Redesigning a minibinder for a putative bacterial transcriptional regulator

The target was a putative transcriptional regulator from bacteria, and the sequence used may represent just one of its domains.

Target sequence: MKTEYVSQLFGTLSSPVRLQIFQALSAQGSKGMIAGDLAKQLNIAPNNLSFHLKTLTLAGLIHSRQAGRFVHYYANLALMVELVAFLTTNCCKESDDPNCKFCG

The binder was a miniprotein of 80 residues.

Starting sequence: SDEIEKIRKLFKSVRSEVKDEWDEEKITKIVLKRAEEFKKENGVGEEGSPFGSPSFAELFDFLIKIFLKIILKEKREENS

Here is the predicted structure of the unmutated complex.
């Protein structure tokens, strides 16, 4: 996981609206949630929600799936586990591996 | 960034602190206590701080929950 991508994830989730969306989808787990229910639960205008869903999708923080007539959205929890793993890993300092390139 | 590096130092320190701890309730208390100490030391949610955004405080709490989940999962796998 690259440092630039980690900074992008932090920036994307530092929006109050996008963090609320991500947390609502995280709580639904494998069920996911359709945009209409998200808009109602979070009291967000549909066009504004659509913009934030696109931003989250482009960052890889959520994904979508057509299920019948509706698109369902899901939090990418595996990515969040990778982010936390990156945060807990010492780069090359502990490994003494000359081929390690995660520092800097 | 400087914020990311501070969070890395916290997570590394906490992981080391609970390395030899097996009681899940005690691990949880340690993680949450260190998270609250970090918030105080760095002004998380305070005006004028680099960590002062309310959304950053919420993001930090969310990351701590994931971190705790990872630690507890690792401990359970070591005992299986």
């Amino acid at each position: 996981m690259k440092t630039e991508y980690v900074s992008q994830l932090f920036g994307t989730l530092s929006s109050p609206v996008r963090l609320q969306i991500f947390q609502a989808l995280s709580a639904q787990g494998s069920k996911g949630m359709i945009a209409g229910d998200l808009a109602k639960q979070l009291n967000i205008a549909p066009n504004n929600l659509s913009f934030h869903l696109k931003t989250l999708t482009l960052a890889g923080l959520i994904h979508s799936r057509q299920a019948g007539r509706f698109v369902h959205y899901y939090a990418n929890l595996a990515l969040m586990v990778e982010l936390v793993a990156f945060l807990t890993t010492n780069c090359c300092k502990e490994s003494d591996d000359p081929n390690c390139k995660f520092c800097g | 960034s400087d914020e990311i590096e501070k969070i890395r130092k916290l997570f590394k320190s906490v992981r080391s602190e609970v390395k030899d701890e097996w009681d899940e309730e005690k691990i949880t208390k340690i993680v949450l206590k260190r998270a609250e100490e970090f918030k105080k030391e760095n002004g998380v949610g305070e005006e004028g701080s680099p960590f002062g955004s309310p959304s950053f405080a919420e993001l930090f709490d969310f990351l701590i929950k994931i971190f705790l989940k990872i630690i507890l999962k690792e401990k359970r796998e070591e005992n299986s």

The site was mostly helical and drew on two stretches of the target. One ran from V6 to Q23 and presented F10, L13, P16, L19 and F22. The other offered M80, V81, V84, L87 and T88 before turning into a loop at T89. The binder met this largely hydrophobic surface with its first and third helices.

Each trial mutated the best design so far, called the template, and was compared with it. All the structures and outcomes here are computational predictions that have not been checked by experiment.

Trial 1. E58P, in binder helix 3, left the modelled interface about as good as before. The glutamate had only grazed target L19, and proline brushed L19 and Q23. Proline often disrupts a helix, but it may have been tolerated because this position lay near the helix's beginning. The starting design remained the template.

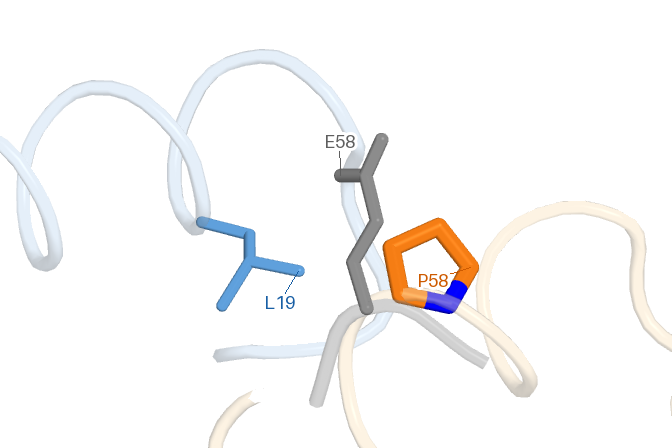
E58P beside target L19, with the old side chain in gray, the new one in orange and the target in blue. Each close-up shows one of several predicted models, with close polar atoms joined by dashes; the discussion ignores those that don't recur across predictions.

Trial 2. S55K and F62L, both in helix 3, brought a large predicted loss and were dropped. Binder S55 had hydrogen-bonded to the backbone of target S14 and rested against S14, S15 and P16, while binder F62 had covered target F22 and M80. The variant could not be placed reliably on the target. Lysine may have crowded a tight spot, or leucine may have been too small to replace the ring, but the trial could not separate the two.

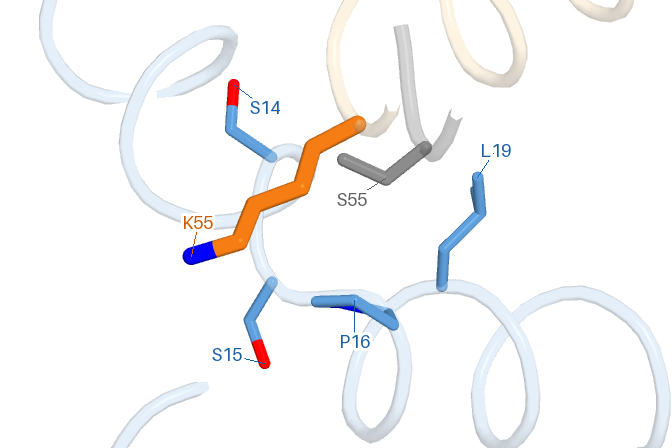
S55K next to target S14, S15, P16 and L19.

Trial 3. With I4A in helix 1, the modelled interface deteriorated. Isoleucine had nestled against target V6, S7 and F10, and the alanine variant had no dependable binding position. A lone methyl group probably could not cover that patch, and the template kept I4.

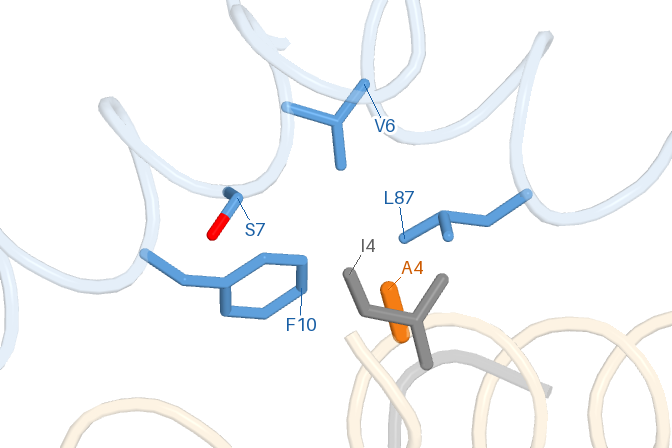
I4A among target V6, S7, F10 and L87.

Trial 4. L59M, in helix 3, gave a predicted loss. Leucine had sat among target F10, L13 and L19, whereas with methionine the binder's placement became uncertain. Both residues are hydrophobic, so the branched shape of leucine may have suited this cluster better than a longer, more flexible chain. L59 stayed.

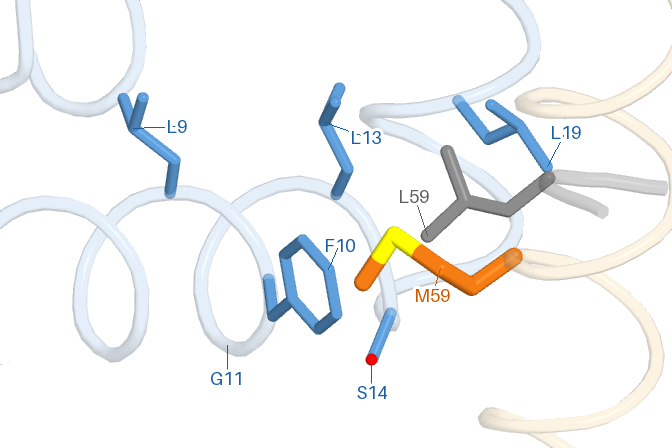
L59M and its target neighbours, including F10, L13, S14 and L19.

Trial 5. I66L, further along helix 3, improved the modelled interface and entered the template. Leucine lay against target M80 and V84, just as isoleucine had, while over in helix 1, binder K12 picked up contacts with target T88 and T89. Moving the side chain's branch away from the backbone generally favors a helix, and here it may also have let the binder settle more comfortably.

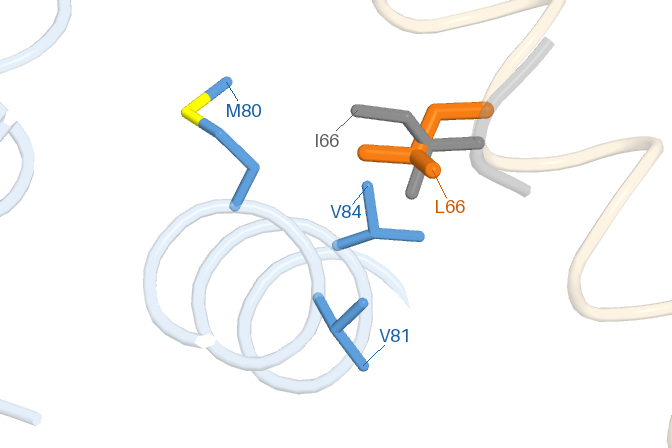
I66L facing target M80, V81 and V84.

Trial 6. S55G, early in helix 3, produced a predicted gain and was carried forward. Serine's hydrogen bond to the backbone of target S14 disappeared, and glycine only skimmed the target from L13 to P16. Binder K12 also lost touch with target T89. These thinner contacts did not explain the gain, although removing the side chain might have relieved crowding.

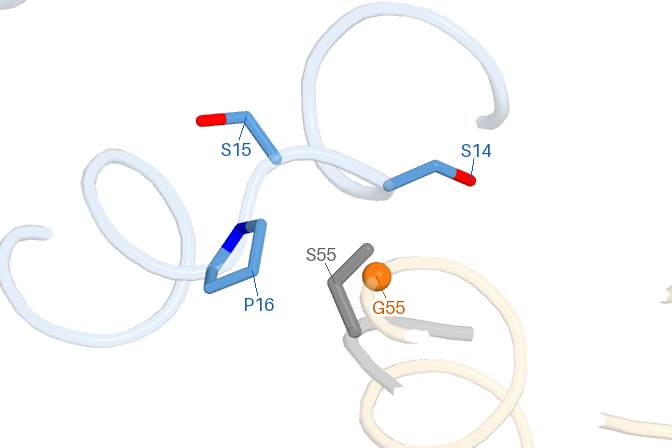
S55G alongside target S14, S15 and P16.

Trial 7. R8L and F11L in helix 1, combined with F56L in helix 3, made the modelled interface deteriorate sharply. Binder R8 had hydrogen-bonded to the target backbone at F86 and T89, which a leucine side chain cannot do. The rings of binder F11 and F56 had leaned on the target, the former at L87 and T88 and the latter at F10. No trustworthy arrangement of the complex emerged, and the missing hydrogen bonds, the missing rings or both could have been responsible. The template was unchanged.

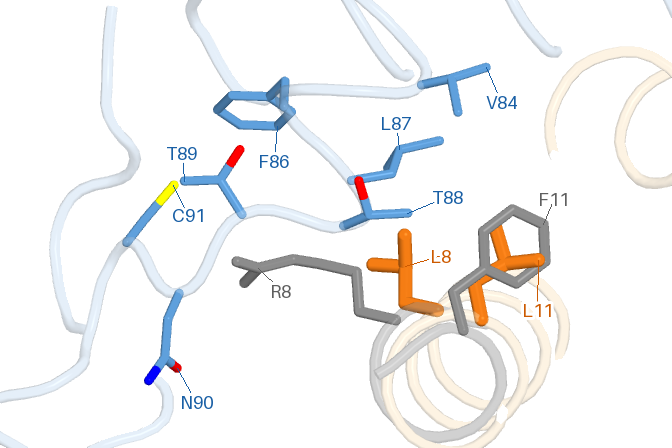
R8L and F11L near target residues including F86, L87, T88 and T89.

Trial 8. R8G and R15Y in helix 1, with F67S in helix 3, caused a large predicted loss, and none was kept. Glycine gave up the hydrogen bonds to the backbone of target F86 and T89 and scarcely reached L87. Tyrosine rested on target T88, where arginine had made a hydrogen bond. Serine only grazed target V84, whereas phenylalanine had covered V84 and T88, and binder K12 slipped away from T88 too. Together, the mutations probably left too little in contact with this stretch of the target.

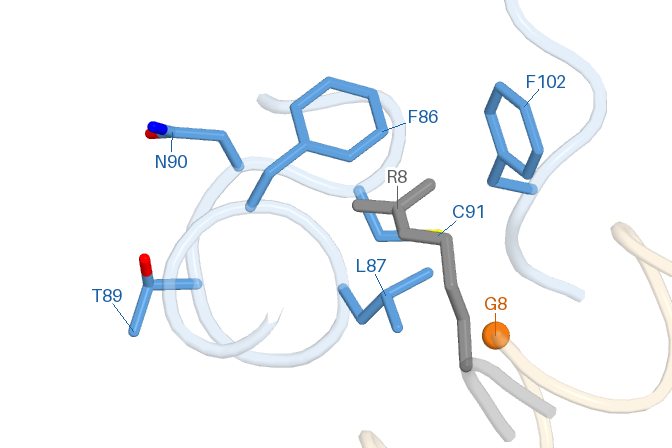
R8G with nearby target residues, including F86, L87, T89 and N90.

Trial 9. Pairing R8S in helix 1 with L59R in helix 3 led to a steep predicted loss. The variant's position on the target was unresolved, so only the old contacts offered clues. Serine was probably too short to reach the backbone of target F86 and T89, and arginine would have put a charge where leucine had met the nonpolar target residues F10 and L13. Both mutations were discarded.

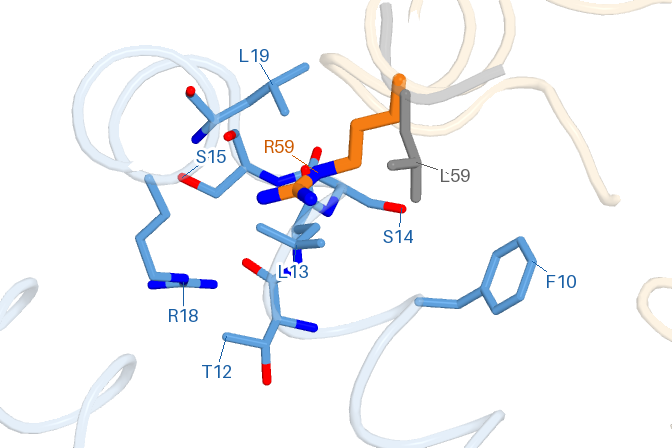
L59R, with the variant laid onto the template's pose, near target F10, L13, S14 and L19.

Trial 10. After L63Y in helix 3, the modelled interface deteriorated badly, and the template retained leucine. Binder L63 had pressed against target F10, but the tyrosine variant could not be positioned with confidence. The likely difficulty was fitting a bulkier ring and a polar hydroxyl into a snug hydrophobic space.

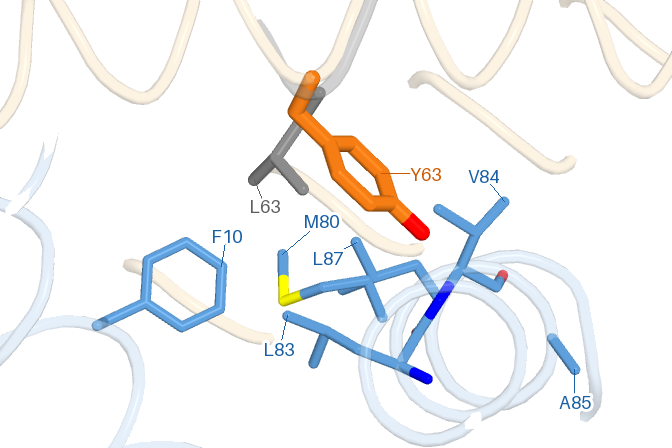
L63Y, with the variant overlaid on the template's pose, among target F10, M80, L83, V84 and L87.

Trial 11. E58W in helix 3 made no appreciable difference to the prediction and was not adopted. Glutamate had just brushed target P16 and L19, while tryptophan spread over L19, F22 and Q23. Binder L63 and L66 gained contact with target L83 and V81, respectively, but binder I4 lost target S7 and binder F62 lost target F22. The large ring seemed to redistribute the packing without a net benefit.

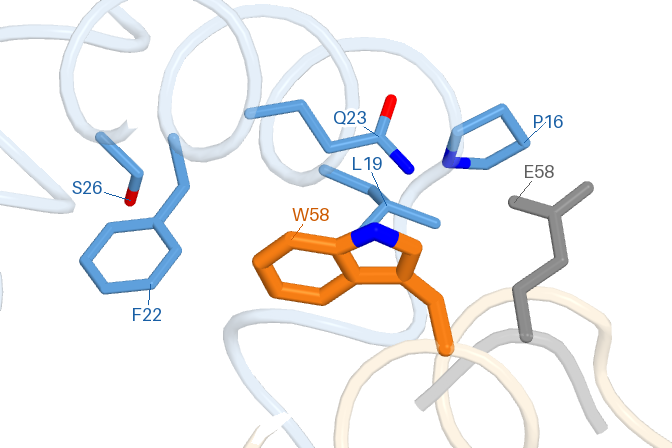
E58W beside target P16, L19, F22, Q23 and S26.

Trial 12. K19R in a binder loop, together with F56M and E58M in helix 3, yielded a predicted gain, and all three joined the template. Neither lysine nor arginine at binder position 19 touched the target consistently, and M56 preserved the contact with target F10. Binder M58 settled onto target P16 and L19, which glutamate had hardly reached, and binder K12 met target N90. Better nonpolar coverage at position 58 was a plausible contributor, but no mutation was tested alone, and extra packing from tryptophan there had not been enough.

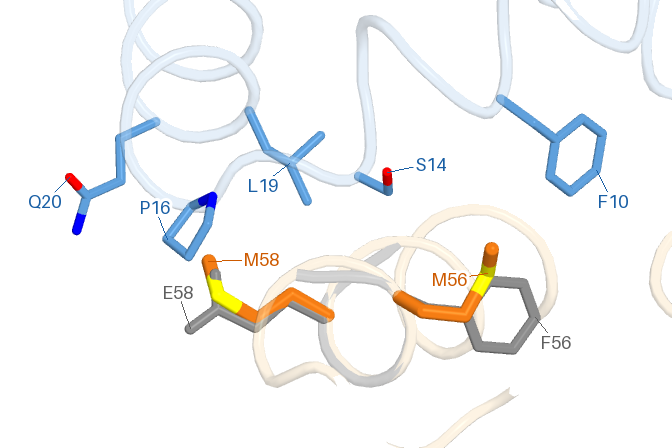
E58M and F56M with target F10, S14, P16, L19 and Q20.

Trial 13. I7V in helix 1 and M58I in helix 3 resulted in a large predicted loss and were set aside. Binder I7 had bridged target F10 and L87, linking the two halves of the site, while binder M58 had covered target P16 and L19. The variant had no convincing placement. Since position 58 had accepted very different residues, shortening I7 was a reasonable suspect, though a poor fit for isoleucine at 58 could not be excluded.

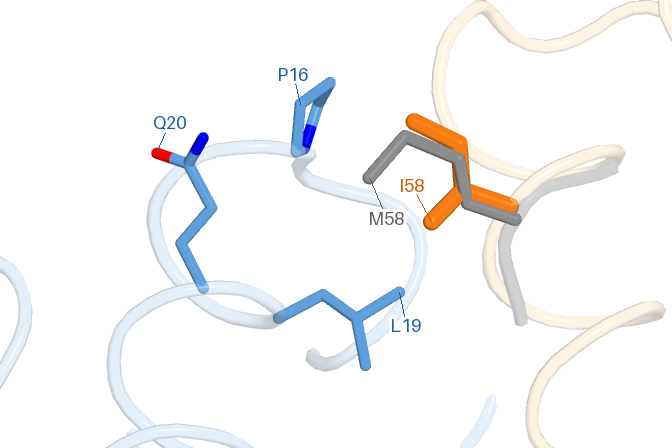
M58I next to target P16, L19 and Q20.

Trial 14. With M58A, L66A and I70Q, all in helix 3, the modelled interface deteriorated severely. Binder A58 lost target P16 and only skimmed L19, while binder A66 lost target M80 and hardly reached V84. Glutamine at 70 still lay on target V84 but no longer on V81. Elsewhere, binder L63 gained target L87 and binder K12 lost target T88. The combined removal of hydrophobic surface was the likely cause, and the template stood.

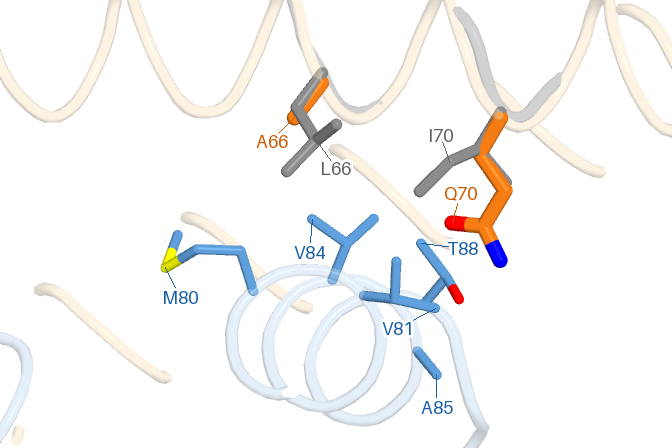
I70Q and L66A opposite target M80, V81, V84, A85 and T88.

Trial 15. F11D and R15N in helix 1, plus F62L in helix 3, ended in a large predicted loss and were rejected. Binder F11 had covered target L87 and T88, binder R15 had hydrogen-bonded to T88, and binder F62 had spanned target F22, Q23 and M80. The new complex was too uncertain to interpret. Aspartate would be a poor partner for a target leucine, and F62L had now appeared in two large losses, but neither mutation was isolated.

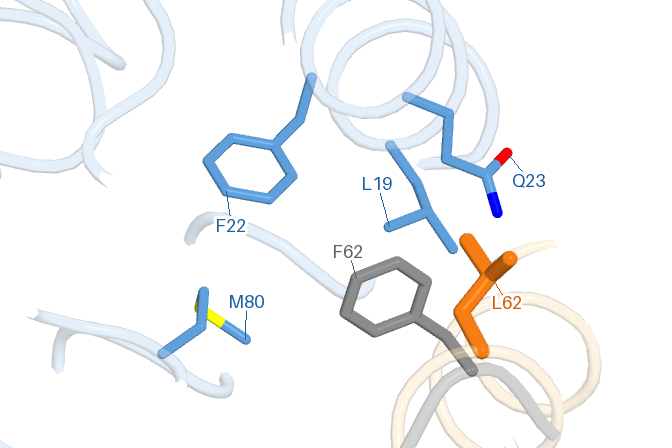
F62L, with the variant superimposed on the template's pose, near target L19, F22, Q23 and M80.

Trial 16. R15L in helix 1 and D20N in the following loop improved the modelled interface, and the variant became the template. Leucine replaced arginine's hydrogen bond to target T88 with packing against the same residue. Binder position 20 made no lasting target contact before or after. Threonine has a methyl group as well as a hydroxyl, so leucine may have suited it, although an indirect contribution from D20N remained possible.

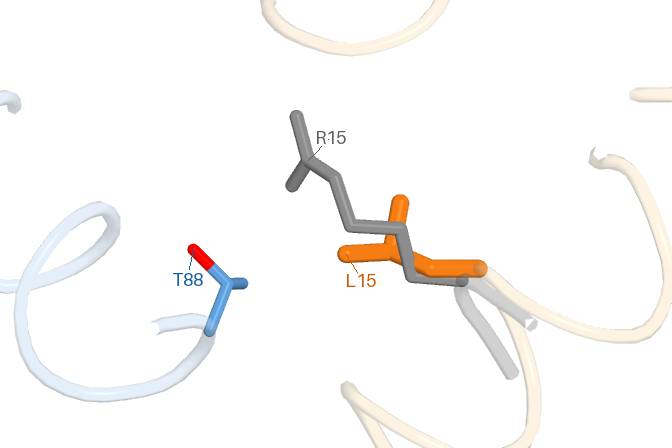
R15L beside target T88.

Trial 17. K12H, in helix 1, brought neither a clear predicted gain nor a clear loss. Lysine's hydrogen bond to the backbone of target T89 gave way to histidine resting on target N90, and binder I70 lost contact with target V81. The two ways of meeting the target's loop appeared roughly equivalent, and the template kept lysine.

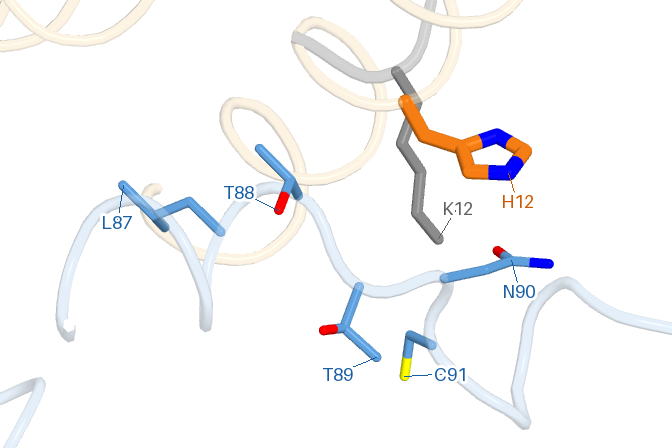
K12H near the target segment from L87 to C91.

Trial 18. When K12H was combined with S16K, also in helix 1, the modelled interface held about level. Histidine again traded the hydrogen bond to target T89 for contact with N90. Binder S16 had no consistent target partner, and lysine there only grazed target D97, apparently too lightly for the opposite charges to matter. Neither mutation was carried forward.

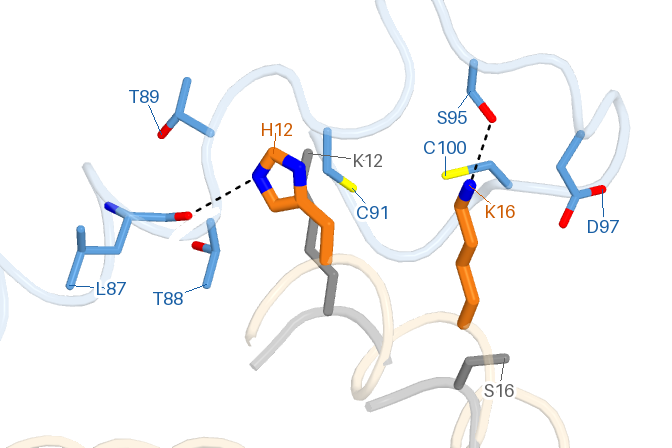
K12H and S16K with target residues including T88, T89, C91 and D97.

The best design overall came from trial 16. It carried R15L, K19R, D20N, S55G, F56M, E58M and I66L, had a confidently modelled interface, and represented a large predicted gain over the start.

Final sequence: SDEIEKIRKLFKSVLSEVRNEWDEEKITKIVLKRAEEFKKENGVGEEGSPFGSPGMAMLFDFLIKLFLKIILKEKREENS

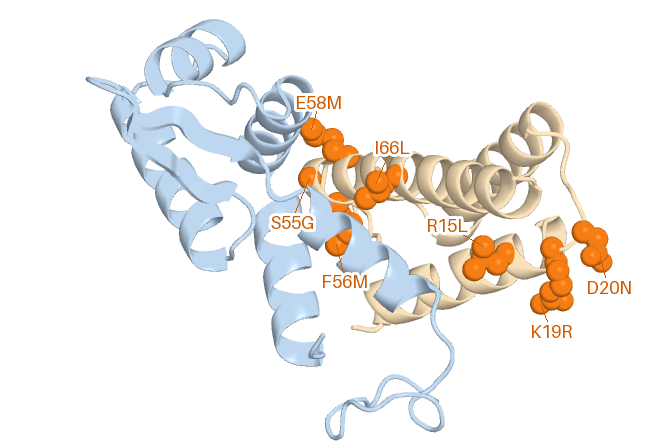
The whole final complex, with the target in pale blue, the binder in pale orange and the side chains that differ from the start as orange spheres.

For this target, the predictions favor two binder helices forming a closely fitted hydrophobic face. Around target F10, they favor branched aliphatic side chains at binder I4, L59 and L63, each supported by a single mutation, and probably at I7. Binder L66 was preferred to isoleucine against target M80 and V84. The aromatic binder residues F11, F62 and F67, along with I70, completed the face, though the evidence for them came only from combined mutations.

At the edges, the predictions favor glycine at binder position 55 and a long hydrogen-bond donor such as R8 reaching the backbone of target F86 and T89, although R8 was never changed alone. Binder L15, M56 and M58 arrived in favorable combinations, while positions 12, 16 and 58 showed some room for variety. The changes to avoid are those that shrink the central hydrophobic residues, put charged or polar groups among them, or crowd target F10. Even a swap as mild as L59M carried a predicted cost.